Editing a nanobody against an ANTAR domain-containing protein

The surface this nanobody covers on its target, an ANTAR domain-containing protein, is mostly helical. It takes in the end of one helix, the short loop after it, neighbouring helices and the C-terminal tail. All structures here, and all judgments of whether binding rises, falls or holds, are computed rather than measured.

Target sequence: MEQLRQALASRPVIDQARGILMATYGCTSDEAWHILREASQLSNTKLRTVAESVTASAAAEATPPPREVRTALSRALARHSAR

Starting nanobody: QVQLQESGGGLVQAGGSLRLSCTTSGFTLSLATMSWFRQAPGEEREFVGEIDNLGETTRYADSVKGRFTISRDNAKNTFYLQMNSLKTEDTAVYYCARLGYMRRGGPGLGRYDPWGQGTQVTVSS

The predicted pose of the binder on its target:
């Protein structure tokens, strides 16, 4: 329940992150969603927080996500792209 | 629109140095895996080196290890190849490429999308 409530409240930033991943990885919207969700699970980090760090990486200063989130994104991308 | 544009190619003497740039747009460079390839006349396109999306791991073809260095400046959306101790064998068109979302069963080079248009490097003796 709490995770669903937080996801609904965080929809704008999650949608922004999906778009960024679609443009960066060349994946579909559904693939971007699965990558974000798996990265959240692998990094034990809330989905909103993962999405916020992805969105911050697209900003002018290009702040990279925390190492744990970057590692989780890389692992999620490898698993989903290998299919 | 996702775009890559190489620049910095030219004619250089053997033993010299050259720095190639790949200006990117339409995606987030700090999250992308980026590679350099080269193609000499009559040969297949050859991997040169790559920086992963973590920005911490680089890997290079054996033929260029110790001479070439990959870097990036995410704030400038630019990906670099520093080439030192150049040899005539390094003469080729150099391409930057982004590792795309891998499709099952795709050929090796098909994993990269997009590609730049290429920049010529000519090393004379």
């Amino acid at each position: 329940m709490e995770q669903l409530r937080q996801a609904l409240a965080s929809r704008p930033v999650i949608d922004q992150a999906r778009g960024i991943l679609m443009a960066t990885y060349g994946c579909t919207s559904d693939e971007a969603w699965h990558i974000l969700r798996e990265a959240s699970q692998l990094s034990n980090t809330k989905l909103r927080t993962v999405a916020e760090s992805v969105t911050a990486s697209a900003a002018a200063e290009a702040t990279p996500p925390p190492r744990e989130v970057r590692t989780a994104l890389s692992r999620a991308l490898a698993r989903h792209s290998a299919r | 629109q996702v775009q890559l544009q190489e620049s910095g190619g030219g004619l250089v003497q053997a033993g010299g140095s050259l720095r190639l740039s790949c200006t990117t747009s339409g995606f987030t460079l700090s999250l992308a895996t980026m590679s350099w390839f080269r193609q000499a006349p009559g040969e297949e396109r050859e991997f040169v080196g790559e920086i992963d999306n973590l920005g911490e791991t680089t890997r290079y073809a054996d033929s260029v290890k110790g001479r070439f260095t990959i870097s990036r400046d995410n704030a400038k959306n630019t990906f670099y190849l520093q080439m030192n101790s150049l040899k005539t064998e390094d003469t080729a068109v150099y391409y930057c490429a982004r590792l795309g979302y891998m499709r099952r069963g795709g050929p090796g080079l098909g994993r990269y999308d997009p590609w730049g248009q290429g920049t010529q490097v000519t090393v004379s003796s």

Numbering runs sequentially along each chain, without an antibody scheme. The binder's CDR1 lies over the target's Ala23 to Tyr25 and Ser57, CDR2 meets Arg70 and Ser74, and CDR3 reaches from Ala23 to the tail. Each round edits the baseline, the best design so far.

Round 1 makes Y101A in CDR3. The binder's Tyr101 touches the target's Cys27, Glu31, Leu77, His80 and Ser81 and shares a backbone hydrogen bond with Tyr25. With Y101A, the binder is predicted to hold the target about as firmly, and the baseline stands. Ala101 touches target Tyr25 and Leu77, while binder Met102 reaches Cys27 and binder Arg104 forms a salt bridge with Glu31. These adjustments may compensate for the missing ring.

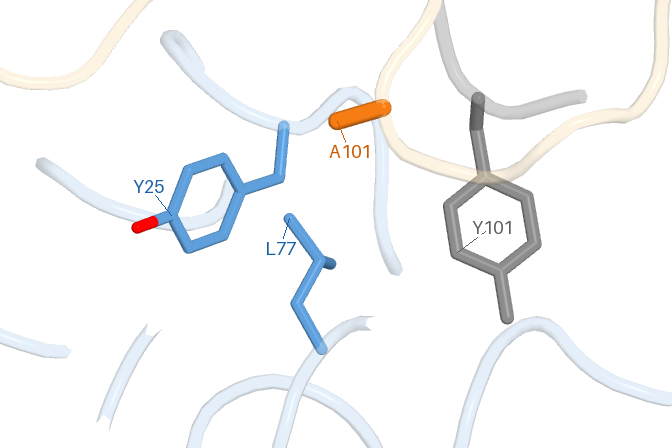
Y101A near target Tyr25 and Leu77, with the old binder laid onto the new pose, the old side chain gray, the new one orange and target residues blue. Each close-up shows one of several predicted models, with close polar atoms joined by dashes; some don't hold up in repeat predictions, and the text doesn't count them.

Round 2 tries R98Q. The binder's Arg98 hydrogen-bonds to the backbone of target Ala23 and Thr24. Carrying R98Q, the binder is expected to bind worse than the baseline. No reliable pose emerges, but glutamine is shorter and neutral, and probably serves the carbonyls at this helix end less well.

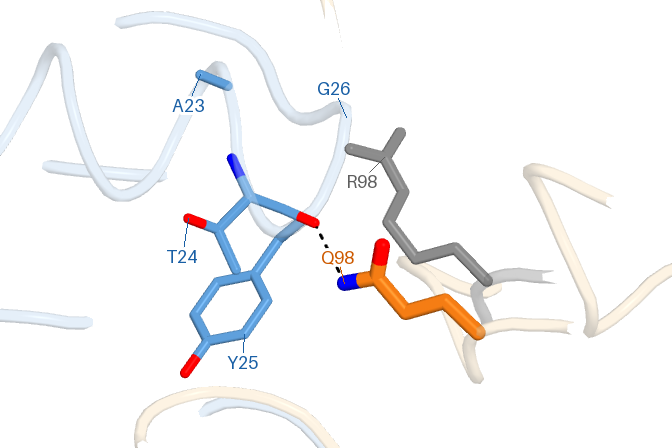
R98Q with target Ala23, Thr24, Tyr25 and Gly26.

Round 3 combines T28A+L31F in CDR1. Thr28 rests on the target's Ser57 and Ala58, Leu31 on Ser57 and Pro65, and they make backbone hydrogen bonds to Thr24 and Tyr25 respectively. In this model, the pair appears to leave the binder worse at binding. The complex cannot be placed with confidence, and either the trimmed threonine or the added ring could be responsible.

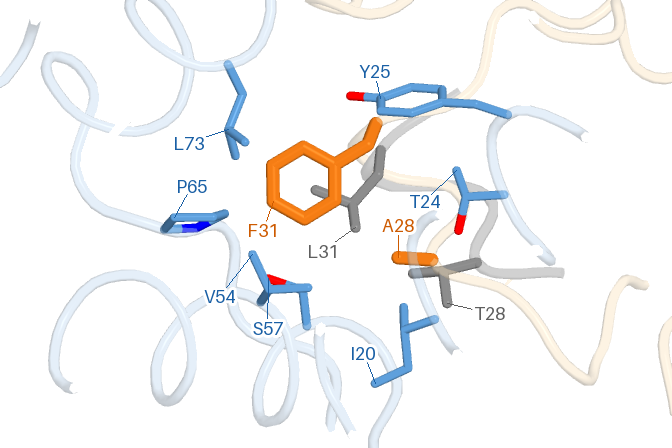
T28A+L31F with target residues including Thr24, Tyr25, Ser57 and Pro65.

Round 4 makes M102H+R104D in CDR3, where Met102 touches the target's Ser81 and Arg104 hydrogen-bonds to the backbone of its Arg83. In silico, the variant's affinity is on par with the baseline, which stays. His102 only grazes target His80 to Ala82, and Asp104 grazes Ser81, suggesting that the original tail contacts contribute little.

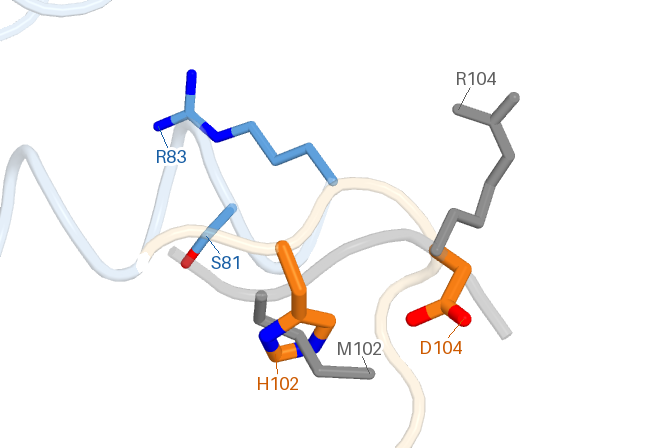
M102H+R104D with target Ser81 and Arg83.

Round 5 tries M102F, replacing that same methionine beside target Ser81. Next to the baseline, the variant is predicted to bind far better, and it becomes the new baseline. Phe102 settles among the target's Tyr25, Gly26, Cys27, Glu31, Ile35, Leu77, His80 and Ser81. Burying a rigid, nonpolar ring in this pocket likely outweighs the hydrogen bonds lost from binder Asn53 to Ser74 and from binder Tyr101 to Tyr25.

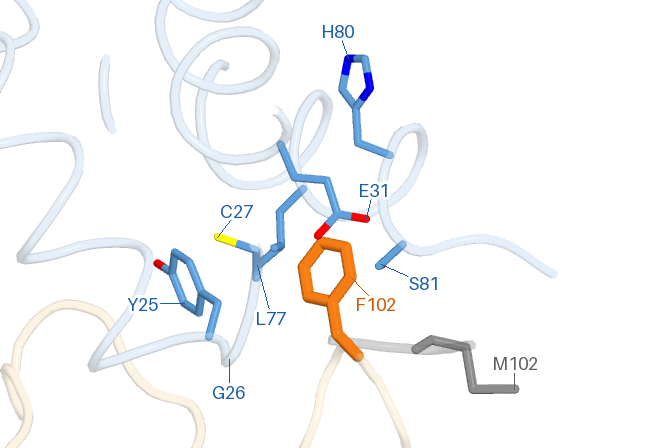
M102F with target Tyr25, Gly26, Cys27, Glu31, Leu77, His80 and Ser81.

Round 6 makes T28Y+F102M, changing the threonine on target Ser57 and Ala58 and the ring in the pocket. This yields a binder modelled to grip far less firmly than the baseline. Tyr28 keeps the backbone bond to target Thr24 and touches Ile20 and Ala58, while Met102 merely brushes Ser81. Given the previous round, losing the ring could explain the drop, so the effect of Tyr28 remains unknown.

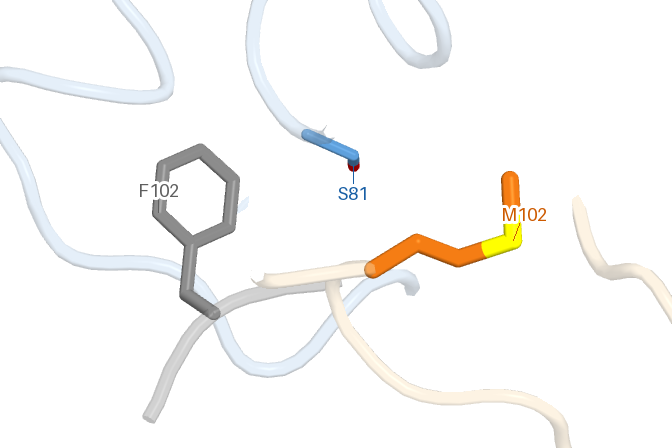
F102M with target Ser81, the old binder laid onto the new pose.

Round 7 makes F27Y in CDR1, where Phe27 lies against target Thr24. With F27Y, the binder is predicted to hold the target far less firmly. Tyr27 touches Ala23 and Thr24, and hydrogen bonds to target Ser57 and Ser74 appear elsewhere, so the contacts do not explain the loss.

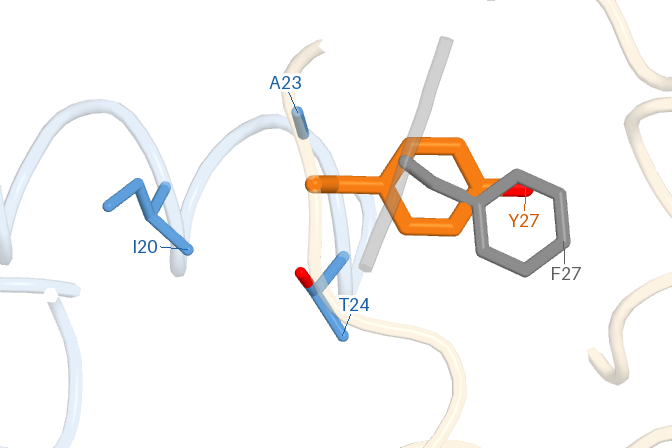
F27Y with target Ile20, Ala23 and Thr24.

Round 8 tries F102N on the ring lodged between target Tyr25, Ile35 and Leu77. Carrying it, the binder is expected to bind far worse than the baseline. Asn102 only skims target Ser81 and Arg83. Binder Tyr101 recovers some of its original contacts, but a small polar amide seems a poor substitute for buried nonpolar surface.

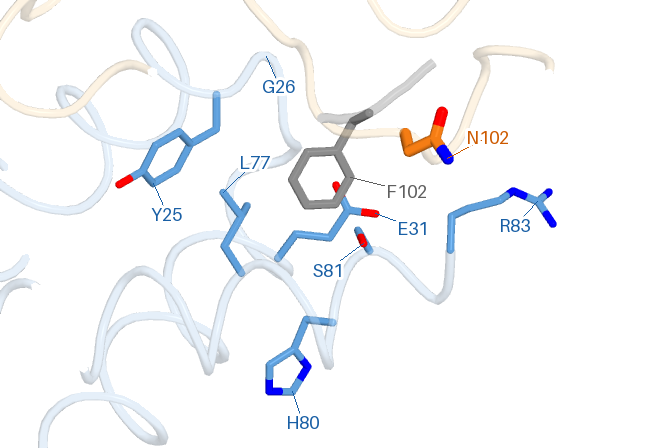
F102N with target residues including Tyr25, Leu77, Ser81 and Arg83.

Round 9 makes G26I at the binder's Gly26, which has only glancing contact with target Ala23. In this model, the edit appears to leave the binder far worse at binding. Ile26 adds no real contact, and amid other shifts binder Thr28 leaves target Ser57 and Ala58. Perhaps CDR1 needs a backbone shape that glycine permits and a branched residue resists.

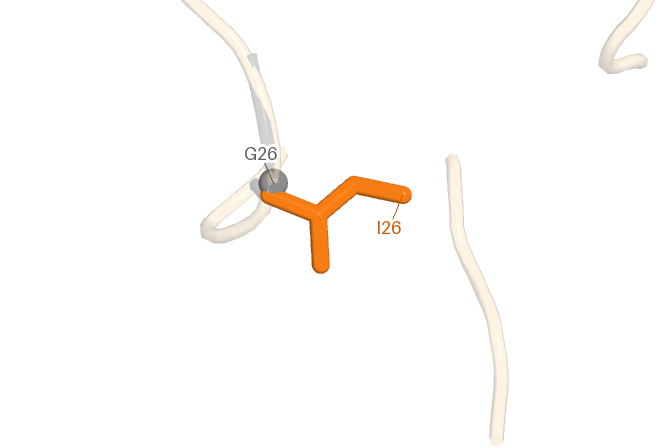
G26I on the binder, with no target residue close enough to draw.

Round 10 tries F102A, removing the ring from the pocket by target Tyr25 and Leu77. In silico, affinity declines steeply relative to the baseline. Ala102 scarcely reaches target Ser81 and Ala82. Since alanine is nonpolar too, the pocket seems to need size and shape as well.

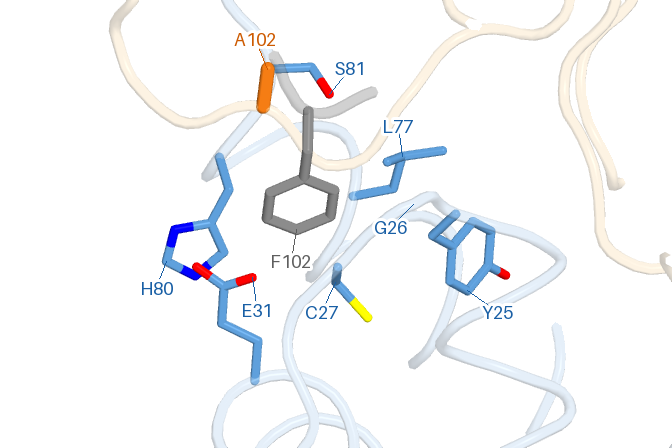
F102A with target residues including Tyr25, Glu31, Leu77 and Ser81.

Round 11 combines M34L+G105R, in CDR1 and CDR3, at positions with no steady target contact. Next to the baseline, the variant is predicted to bind better, and both edits are carried forward. Neither new residue engages the target steadily, though binder Leu54 now touches target Leu73. The effect may run through loop conformation, and neither edit can be credited alone.

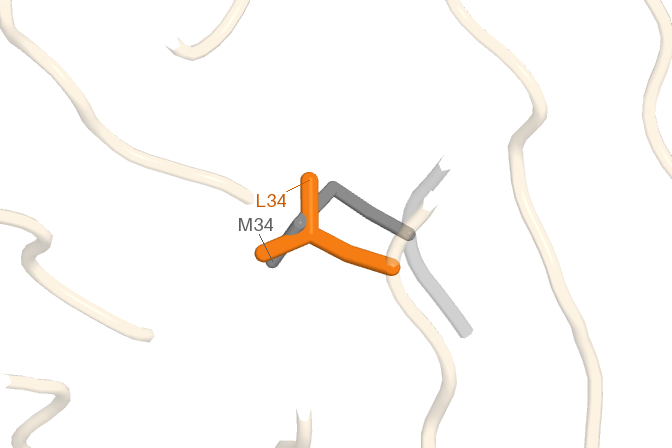
M34L on the binder, with no target residue close enough to draw.

Round 12 makes S30Q in CDR1, where Ser30 just brushes target Ser57. This yields a binder modelled to grip about as firmly as the baseline, and the edit is not kept. Gln30 hydrogen-bonds to the backbone of target Ser57 and Ala62 and touches Pro64, while binder Thr28 loses Ser57. The cost of ordering and desolvating a flexible side chain may cancel the gain.

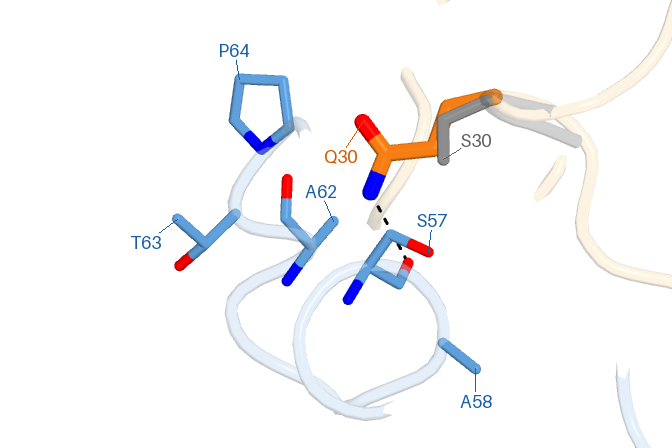
S30Q with target Ser57, Ala58, Ala62, Thr63 and Pro64.

Round 13 makes F27Y+F102Y, adding hydroxyls to the ring on target Thr24 and the ring in the pocket. With both, the binder is predicted to hold the target far less firmly. There is no trustworthy pose to inspect. F27Y was already very costly alone, so this says little about tyrosine in the pocket.

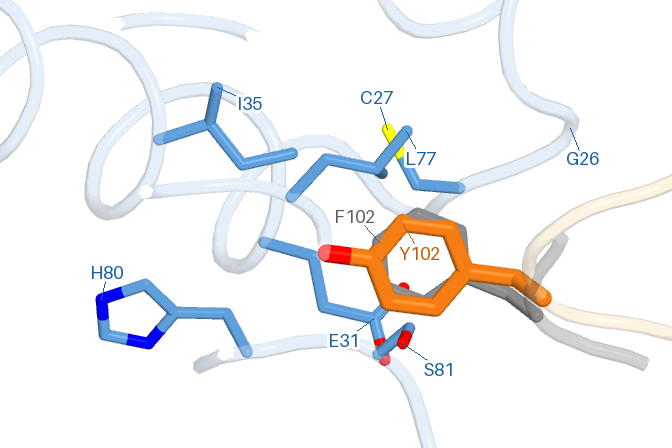
F102Y with target residues including Cys27, Glu31, Ile35 and Leu77.

Round 14 tries L31W on the leucine against target Ser57 and Pro65. Carrying it, the binder is expected to bind far worse than the baseline. Trp31 contacts target Tyr25, Val54 and Ser57, but binder Phe27 comes off Thr24, and binder Thr28 loses both its bond to Thr24 and its contact with Ser57. The bulky indole probably levers its neighbours away.

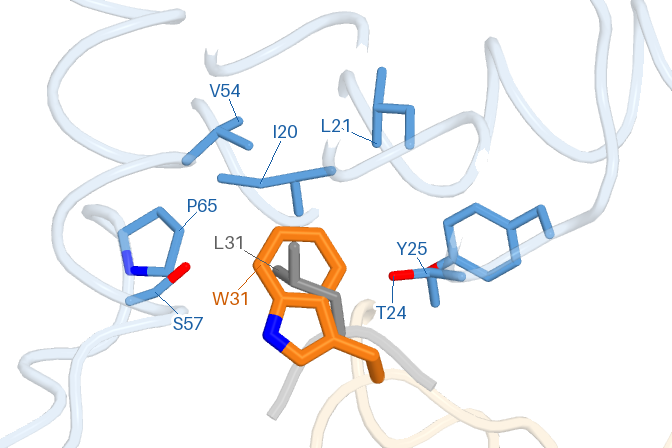
L31W with target residues including Thr24, Tyr25, Val54 and Ser57.

Round 15 makes G55E in CDR2, where Gly55 has no lasting contact with the target. In this model, the edit appears to leave the binder better at binding, and it joins the baseline. Glu55 lies against target Ser74 and hydrogen-bonds to it. A carboxylate suits a serine hydroxyl, and likely gives CDR2 another anchor on this helix.

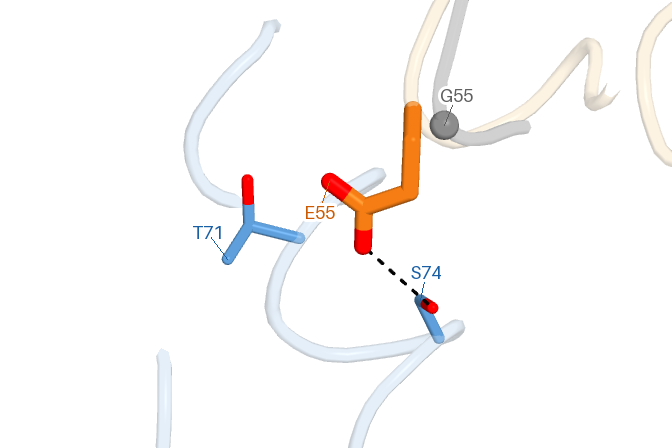
G55E with target Thr71 and Ser74.

Round 16 combines L31Y+E56P. The binder's Leu31 sits on target Ser57 and Pro65, and its Glu56 forms a salt bridge with target Arg70. In silico, affinity falls sharply relative to the baseline. The pose is uncertain. Tyrosine may crowd CDR1, while proline removes the charge and constrains CDR2, but their effects cannot be separated.

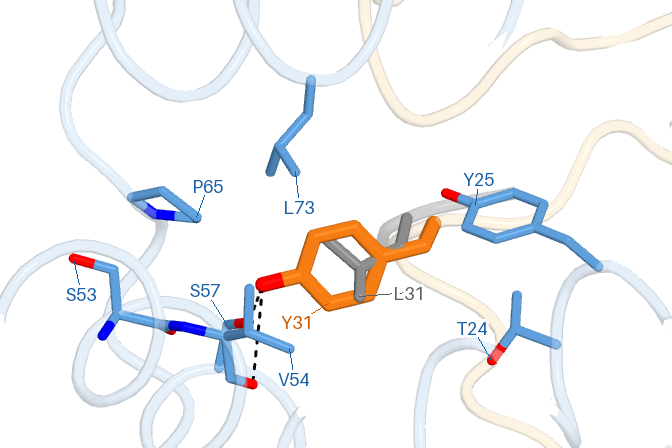
L31Y with target residues including Tyr25, Val54, Ser57 and Pro65.

Round 17 tries F27Y on the updated baseline, where Phe27 still rests on target Thr24. This yields a binder modelled to grip far less firmly. Tyr27 keeps that contact, but binder Arg98 loses its hydrogen bond to the backbone of target Ala23. That loss does not occur in round 7, so it is at most a partial explanation.

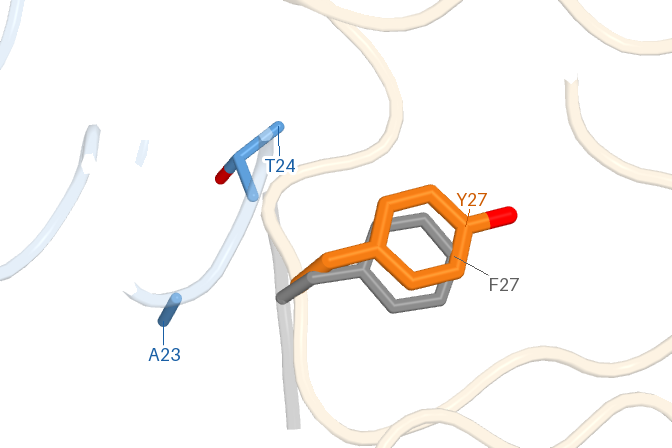
F27Y with target Ala23 and Thr24.

The best design comes from round 15, carries M34L+G55E+M102F+G105R, and is predicted to bind far better than the start, with a confidently modelled interface.

Final nanobody: QVQLQESGGGLVQAGGSLRLSCTTSGFTLSLATLSWFRQAPGEEREFVGEIDNLEETTRYADSVKGRFTISRDNAKNTFYLQMNSLKTEDTAVYYCARLGYFRRRGPGLGRYDPWGQGTQVTVSS

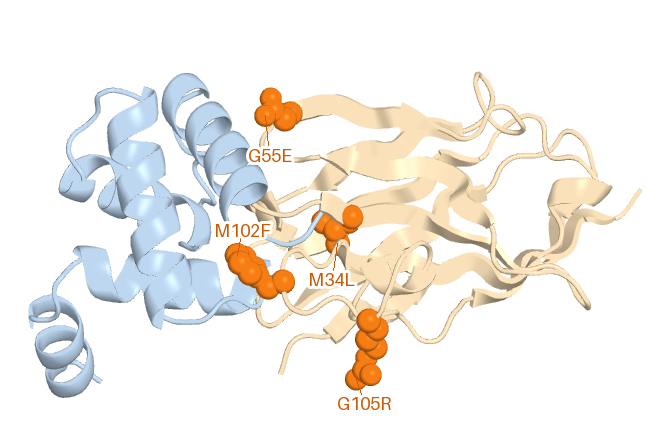
The whole final complex, with the target pale blue, the binder pale orange and side chains that differ from the start as orange spheres.

Above all, the predictions favor phenylalanine at binder position 102, filling the target's pocket around Tyr25, Cys27, Ile35 and His80. Methionine, asparagine and alanine all fall far short there. In CDR2 they favor glutamate at 55 against target Ser74, alongside the retained Leu54 and Glu56, which meet target Arg70. Binder Leu34 and Arg105 are favored as a pair, apparently indirectly.

Around the target's Ala23 to Tyr25, the predictions favor what the binder already has: arginine at 98 to bond to the backbone, glycine at 26, phenylalanine without a hydroxyl at 27, and leucine at 31, probably with threonine at 28. Extra bulk at 26 or 31 is best avoided, while positions 30, 101 and 104 look more tolerant in the designs where they are changed. Added contacts alone do not ensure better predicted binding, especially when they displace CDR1 from the target.